The target is methionine-tRNA ligase, the enzyme that loads methionine onto its tRNA, and the sequence here may be just one domain of it. The site is mostly loops, with acidic and basic side chains around a stretch of glutamine, histidine, tyrosine and leucine.

Target: MITYDDFKKLELRVAVIKEASFHPDADKLYVLKIDSGGTEKQLVAGIRQHYLPEELIGKQIIIIDNLEPKAVRGIMSNGMLLAASDEDGLSLICPDKPRKPGSTVK

Starting antibody Fv: VH: EVQLEESGPELVRPGTSVKISCKASGYTSIYSIIGWVKQRPGHGFEWIGDISARTGFTTNNEKFRGKAILTADTSSSTAYMQLSSLTSEDSAVYFCARDVTAVGPGAYWGQGTSVTVSS VL: DIVLTQAAFSNPVTLGASASISCRSSKSVVDFPGKSLLYWYLQKPGQSPQLLIYQASNRFSGAPDRFSGSGSGTDFTLRISRVEAEDVGVYYCAQDYDTPITFGGGTKLEIK

Predicted complex (target, then binder):
């Protein structure tokens, strides 16, 4: 079990995908450029089988903005997007209605 | 209740092509990722590639570049693999297998299609 | 390509006893969130493979609860408690960490 204080450690924010390119060394990964409220960040995400690039550009998503940066197959990822998956597919977690990039999630 | 039904056995001549079908059934079959696997005695299982029916995106084993072409038709919920320039090395049982996103590859398998290449 | 190594035969077991099957990966198959992308399949004679264990330790729907998986990184084990006659077949590990997906050579379960 986690506490509310544990949850508050996560900086969940709305971000907008600005660019989506293919990872040079991993077929199922995108390299995404996102705007999380004034600063552009880079994410590496394994959603290529589920989304075309044109579906991603301009899309609002939810990220963990304060995740420790990590190299994913040689490309730095500065945060992590949220997705839900089940037997039938994968769906990005998004605000129900548009919000400002960088908006907090509680 | 996911089922994968492959097309029947093929007896073909060297140098020709064959197209194997894999029909998926189930509520969300149009979202399926269908993989293809070759099985021969002495060579075990070899993954050929997979295709996302929704996006058309394929992931391919370089070993099969130029040999196997993967396609899908979402309106019929059917994935296809075409094998070209057939040789005796292509004689095998070919399985299609469906991924489940939360699980991974090979959650459900077809019954296998035997391809025999003979002079 | 990631090479998965399995012994060709298990130690023979008596019906009702436990069996263990090992799989060693040439490279760590742990993904970014810390899950091992390692899978166990059973191919019974004359049948298609069936998934038993996914992501190293999760039992797939329909797999009997006497099957369990353990291990992380490069060394993995499938355990079968209370082996039954229907468990006879060849057990394969596979990885989905790198393209291409690769399979172990298979381990045949023997009952003495």
């Amino acid at each position: 079990m986690i506490t509310y204080d544990d949850f508050k450690k996560l900086e969940l924010r709305v971000a907008v995908i600005k660019e989506a390119s293919f990872h040079p060394d991993a077929d199922k990964l995108y390299v995404l450029k996102i705007d999380s409220g004034g600063t552009e960040k880079q994410l590496v995400a394994g959603i290529r089988q589920h989304y075309l690039p044109e579906e991603l550009i301009g899309k609002q998503i939810i990220i963990i903005d304060n995740l420790e940066p990590k190299a994913v197959r040689g490309i730095m990822s500065n945060g992590m997007l949220l997705a839900a998956s089940d037997e039938d597919g994968l769906s990005l977690i998004c605000p129900d209605k548009p919000r400002k990039p960088g908006s907090t999630v509680k | 209740e996911v089922q994968l039904e492959e097309s029947g056995p093929e007896l073909v001549r060297p140098g020709t092509s064959v197209k194997i079908s894999c029909k998926a059934s189930g509520y969300t079959s149009i979202y399926s990722i269908i993989g293809w696997v070759k099985q021969r005695p002495g060579h075990g299982f070899e993954w050929i590639g997979d295709i996302s029916a929704r996006t058309g995106f394929t992931t391919n084993n370089e070993k099969f570049r130029g040999k196997a072409i993967l396609t899908a038709d979402t309106s019929s919920s059917t994935a296809y693999m075409q094998l070209s320039s057939l040789t005796s090395e292509d004689s095998a049982v070919y399985f299609c297998a469906r991924d489940v996103t939360a699980v991974g590859p090979g959650a459900y398998w077809g019954q296998g299609t035997s391809v025999t290449v003979s002079s | 390509d990631i090479v998965l190594t399995q012994a060709a035969f298990s130690n023979p077991v008596t019906l009702g006893a436990s069996a263990s099957i090992s799989c060693r990966s040439s490279k760590s198959v742990v993904d970014f969130p810390g899950k091992s992308l390692l899978y166990w399949y059973l191919q019974k004679p004359g049948q298609s493979p069936q998934l038993l264990i996914y992501q190293a330790s999760n039992r797939f729907s329909g797999a009997p609860d006497r099957f369990s998986g353990s291990g992380s990184g490069t060394d993995f084990t499938l355990r079968i408690s209370r082996v039954e006659a229907e468990d006879v077949g060849v057990y394969y590990c596979a990885q989905d960490y790198d393209t291409p997906i690769t399979f172990g050579g298979g381990t045949k379960l023997e009952i003495k």

Every structure here is a model, and every binding outcome is predicted from it rather than measured. Numbering runs sequentially along each chain. Binder residues are marked heavy-chain or light-chain; all others are the target's.

Would you expect heavy-chain I33T + light-chain Y97D to loosen the binder's hold? The isoleucine rests against target Q49, while the tyrosine lies along R73 and hydrogen-bonds to it through its own backbone. Yes, the predicted hold loosens, and the starting design remains the current lead. The mutant has no reliable modelled pose, so contacts cannot explain why.

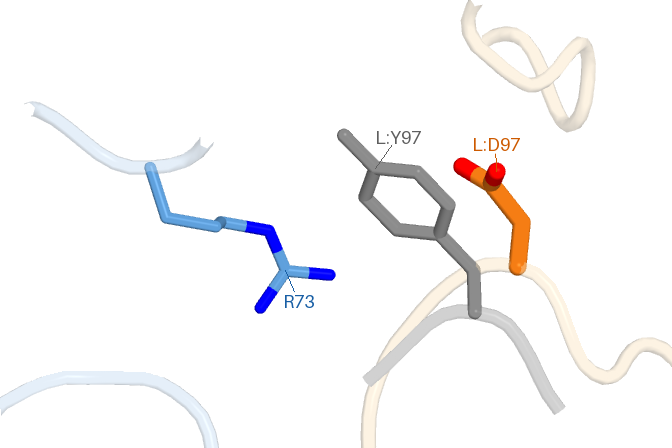
Light-chain Y97D near target R73, with the old side chain gray, the new one orange and the target's residues blue. These views use one predicted model apiece and draw its polar contacts as dashes; some don't hold up in repeat predictions, and the text doesn't count them.

Is heavy-chain S52A+T55V an improvement over the current lead? The serine hydrogen-bonds to the backbone of target Q49, and the threonine touches H50, Y51 and L52. Yes, it is a predicted improvement, and both swaps are kept. Alanine now sits against Q49, and valine adds Q49 to the threonine's contacts, although heavy-chain T28 loses a hydrogen bond to D88. This stretch seems to reward compact nonpolar side chains, but neither swap is tested alone.

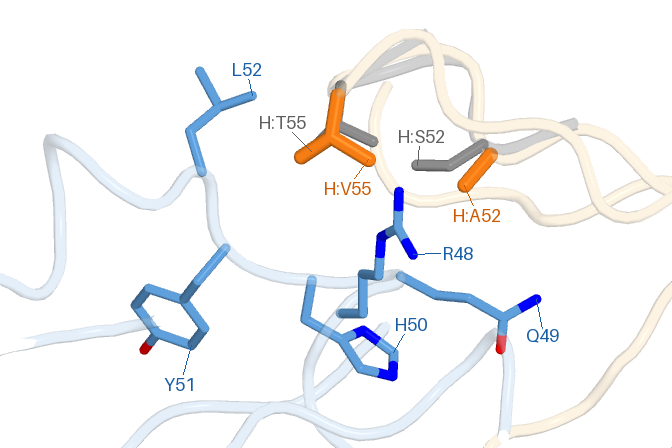
Heavy-chain S52A+T55V beside target R48 through L52.

Does heavy-chain V100H+T101V + light-chain F32Y enhance binding? The valine touches target E87, the threonine H50, S85 and L90, and the phenylalanine K70 and V72. Yes, predicted binding is enhanced, and this mutant becomes the current lead. Histidine stays on E87, and tyrosine additionally reaches L67. Heavy-chain V101 meets H50 and E87 through G89, with backbone-to-backbone hydrogen bonds to D86 and E87, while heavy-chain A102 bonds likewise to D86. Closer pairing of CDR-H3 with this acidic loop plausibly helps, though the credit belongs to the set.

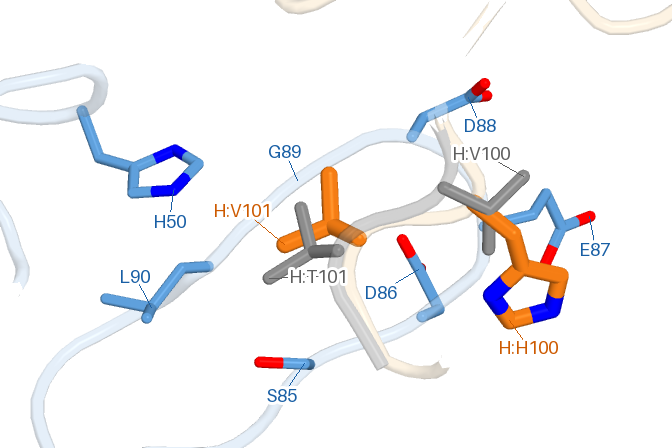
Heavy-chain V100H+T101V with target H50 and S85 through L90.

What does heavy-chain I33N+F57Q + light-chain Y97Q do to affinity? The isoleucine touches target Q49, the phenylalanine spans D27, R48 and Q49, and the tyrosine holds R73. It lowers predicted affinity sharply and is dropped. Asparagine hydrogen-bonds to Q49 and heavy-chain Q57 to the D27 backbone, while light-chain Q97 keeps only the backbone bond to R73. These bonds probably cannot repay the lost packing, especially as heavy-chain D50 also loses its salt bridge to K28.

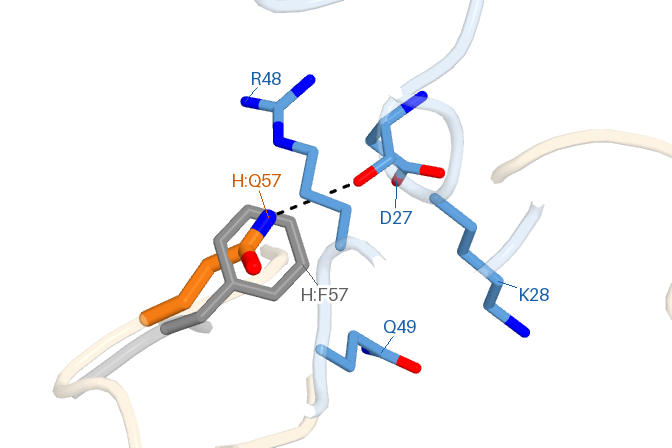
Heavy-chain F57Q among target D27, K28, R48 and Q49.

How would you summarise the binding consequence of heavy-chain Y27D+I33R, which replaces residues resting on target D88 and Q49, respectively? Predicted binding is greatly reduced, and the current lead stands. The aspartate lands near acidic D88, and the arginine, though still touching Q49, approaches basic K28. Like-charge repulsion is a likely cause, along with loss of the bridge from heavy-chain D50 to K28.

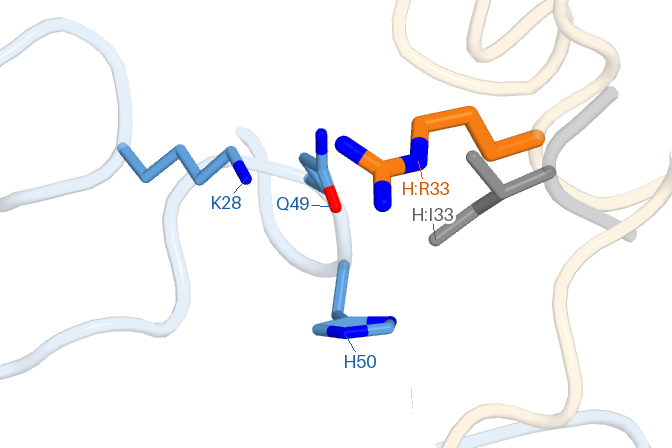
Heavy-chain I33R near target K28, Q49 and H50.

Should heavy-chain I33N+D99Y weaken the binder's grip? The isoleucine leans on target Q49, whereas the aspartate only grazes E87. Yes, the modelled grip is far weaker, so neither swap stays. Tyrosine hydrogen-bonds to K28, but asparagine scarcely reaches Q49 and H50, and heavy-chain D50 lets go of K28 and Q49. The isoleucine may help support that polar network.

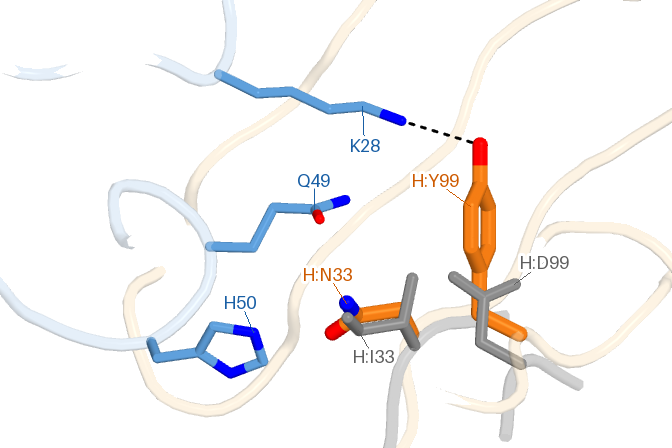
Heavy-chain I33N+D99Y with target K28, Q49 and H50.

Does heavy-chain H100Q+A102Y improve on the current lead? The histidine touches target E87, and the alanine fits against S85 and D86, pairing backbones with the latter. No, it is a predicted step backward and is set aside. Glutamine still touches E87, but tyrosine keeps only S85, and heavy-chain V101 loses its backbone bond to E87. The ring may be too bulky for the loops to lie close.

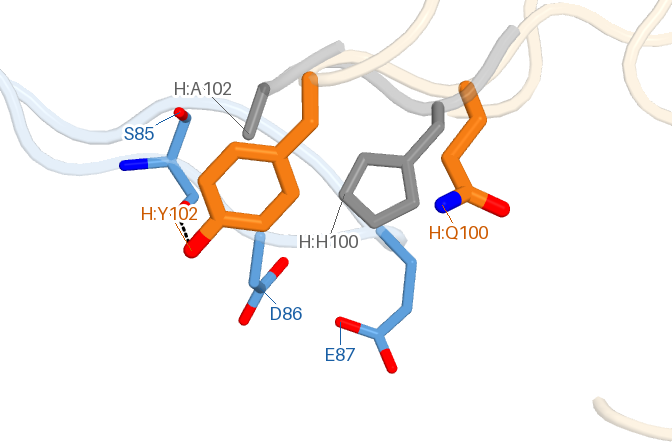
Heavy-chain H100Q+A102Y beside target S85, D86 and E87.

Is binding enhanced by heavy-chain A102S + light-chain D31E? The alanine lies against target S85 and D86, and the aspartate just brushes R73. Yes, computed binding improves, making this mutant the current lead. Glutamate contacts V72 and R73 and pairs backbones with R73. Serine hardly touches S85, but heavy-chain T28 gains contact with D86, and heavy-chain Y31 with D88 and G89. A longer acidic side chain beside R73 may outweigh the contacts surrendered, including the hydrogen bond from heavy-chain D50 to Q49, though the swaps' effects cannot be separated.

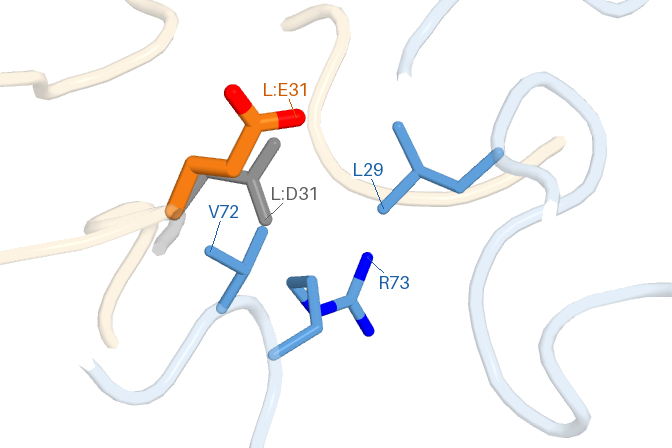
Light-chain D31E near target L29, V72 and R73, with the old binder laid onto the new pose.

How does heavy-chain F57L+H100V+V101T affect affinity? The phenylalanine covers target R48 and Q49, the histidine touches E87, and the valine meets S85 and E87 through L90. Predicted affinity falls, and the current lead is retained. Leucine keeps only R48, while heavy-chain V100 stays on E87. Threonine hydrogen-bonds to H50 but gives up E87 through G89, including the backbone pairing. Poorer packing on both patches is a plausible explanation.

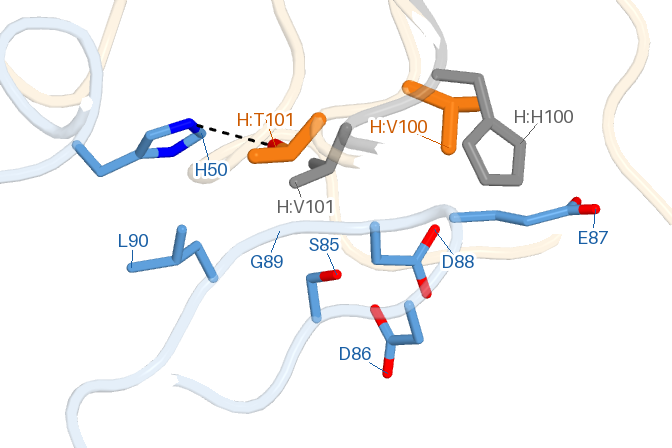
Heavy-chain H100V+V101T with target H50 and S85 through L90.

What, in brief, follows from heavy-chain S32K+F57A + light-chain Y32N? The serine touches target D88, the phenylalanine R48 and Q49, and the tyrosine K70 and V72. Much weaker binding is predicted, and the mutant is discarded. Lysine forms a salt bridge with D88 and asparagine retains the tyrosine's partners, but alanine makes no lasting contact and heavy-chain D50 loses K28. Those losses probably outweigh the new charge pair.

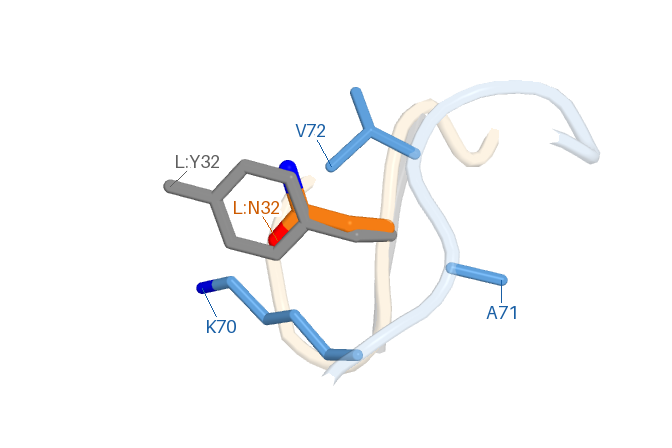
Light-chain Y32N beside target K70, A71 and V72.

Would you expect a looser hold from heavy-chain D50L+A52Y? The aspartate bridges to target K28, and the alanine sits against Q49. Yes, the predicted hold is far looser, and the current lead stays. Tyrosine contacts Q49 and H50 and hydrogen-bonds to their backbones, but leucine merely skims Q49. Losing the charge that pairs with K28 probably hurts, and the larger ring may also shift the fit.

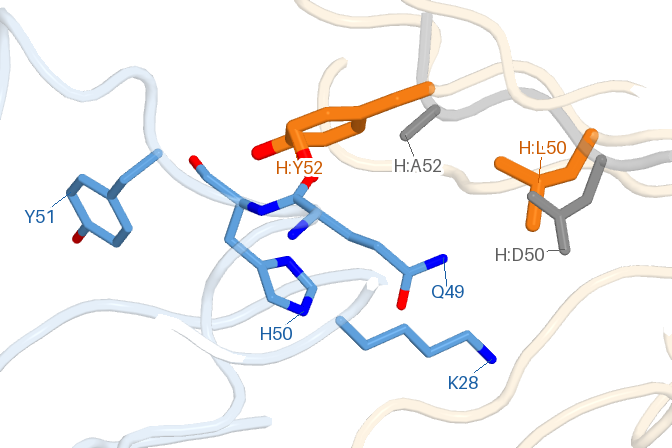
Heavy-chain D50L+A52Y among target K28, Q49, H50 and Y51.

Is heavy-chain A52I+D99P an advance on the current lead? The alanine contacts target Q49, and the aspartate lightly brushes Q49, E87 and D88. No, it is a large predicted step backward and is not kept. Without a trustworthy pose, crowding by isoleucine or a loop bent by proline remains conjecture.

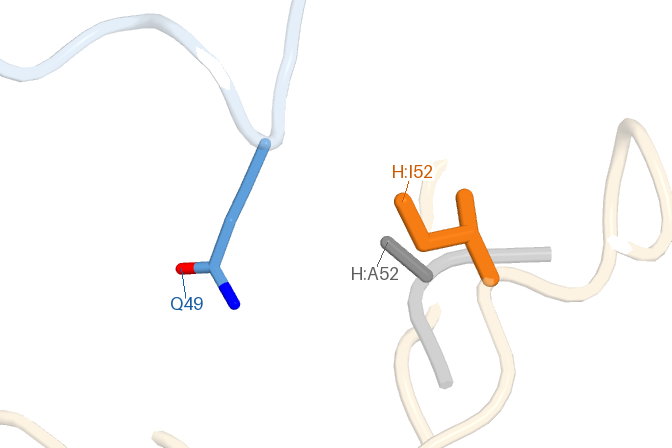
Heavy-chain A52I near target Q49.

Does heavy-chain S32T + light-chain Y97L strengthen binding? The serine touches target D88, and the tyrosine lies along R73, hydrogen-bonding through both backbone and side chain. No, predicted binding declines, leaving the current lead in place. Threonine only grazes D88, while leucine keeps the packing and backbone bond but has no hydroxyl to offer R73. Either loss could contribute.

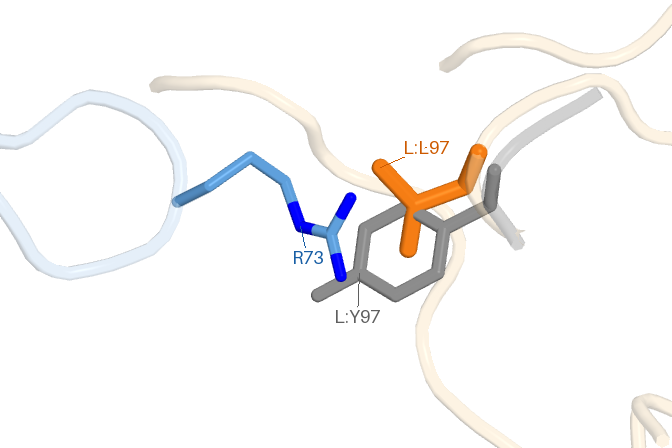
Light-chain Y97L beside target R73.

What happens to affinity with heavy-chain Y31F+H100Y? The tyrosine rests on target D88 and G89, and the histidine on E87. Modelled affinity drops, and both swaps are rejected. Heavy-chain Y100 still meets E87, but phenylalanine finds no stable contact and heavy-chain T28 loses its hydrogen bond to D88. CDR-H1 appears to slip from the acidic loop, though either swap might be responsible.

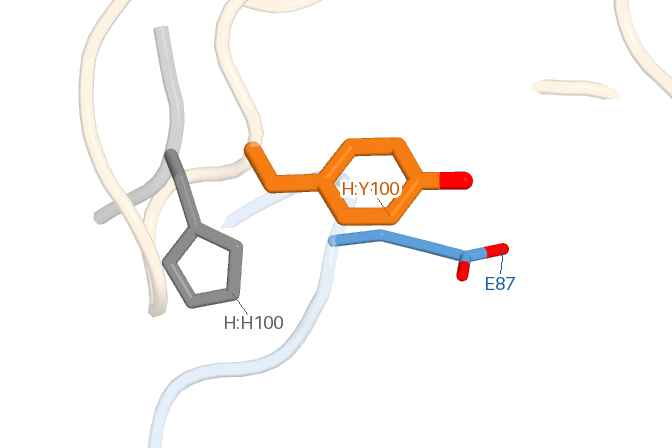
Heavy-chain H100Y beside target E87.

How would you sum up the effect of heavy-chain S32K+R54K? The serine touches target D88, while the arginine bridges to E55 and hydrogen-bonds to the H50 backbone. Predicted binding is reduced, so the current lead holds. Heavy-chain K32 gains a salt bridge to D88, but heavy-chain K54 scarcely reaches H50 or E55. Arginine's length and forked tip may matter here beyond its charge.

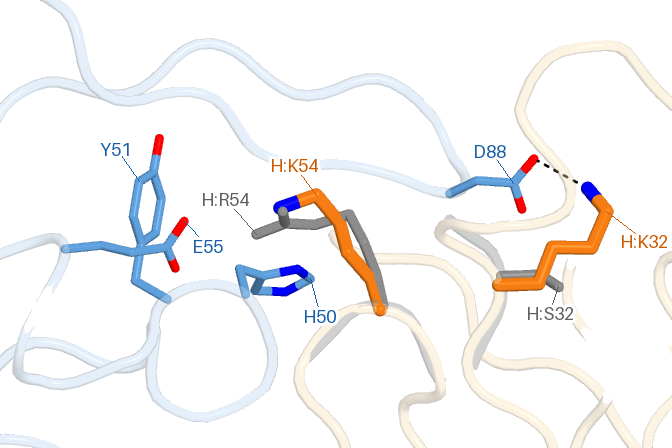
Heavy-chain S32K+R54K with target H50, Y51, E55 and D88.

The best design carries heavy-chain S52A+T55V+V100H+T101V+A102S and light-chain D31E+F32Y. It is predicted to bind far better than the start, with a confidently modelled interface.

Final design: VH: EVQLEESGPELVRPGTSVKISCKASGYTSIYSIIGWVKQRPGHGFEWIGDIAARVGFTTNNEKFRGKAILTADTSSSTAYMQLSSLTSEDSAVYFCARDHVSVGPGAYWGQGTSVTVSS VL: DIVLTQAAFSNPVTLGASASISCRSSKSVVEYPGKSLLYWYLQKPGQSPQLLIYQASNRFSGAPDRFSGSGSGTDFTLRISRVEAEDVGVYYCAQDYDTPITFGGGTKLEIK

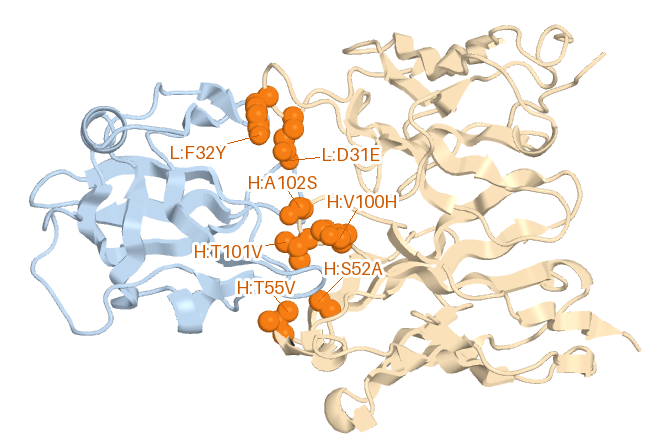
The final complex, with the target pale blue, the binder pale orange and side chains that differ from the start as orange spheres.

Because the swaps come in groups, preferences at single positions are inferences. Against target R48 through L52, the predictions favor nonpolar packing from heavy-chain I33, a small A52, V55 and an aromatic F57. Along target S85 through L90, they favor a close fit, with heavy-chain V101 pairing backbones, H100 beside it, a small residue at heavy-chain 102, and hydroxyl-bearing heavy-chain T28, Y31 and S32 around target D88.

They also favor matched charges: heavy-chain D50 and light-chain D96 for target K28, heavy-chain R54 for target E55, and light-chain E31 and D98 near target R73. Tyrosines complete that patch, with light-chain Y97 on target R73 and light-chain Y32 on target K70 and V72.

The predictions argue against like charges near target K28 or D88, bulk at heavy-chain 52 or 102, and trading established packing or the heavy-chain D50 salt bridge for a new polar contact.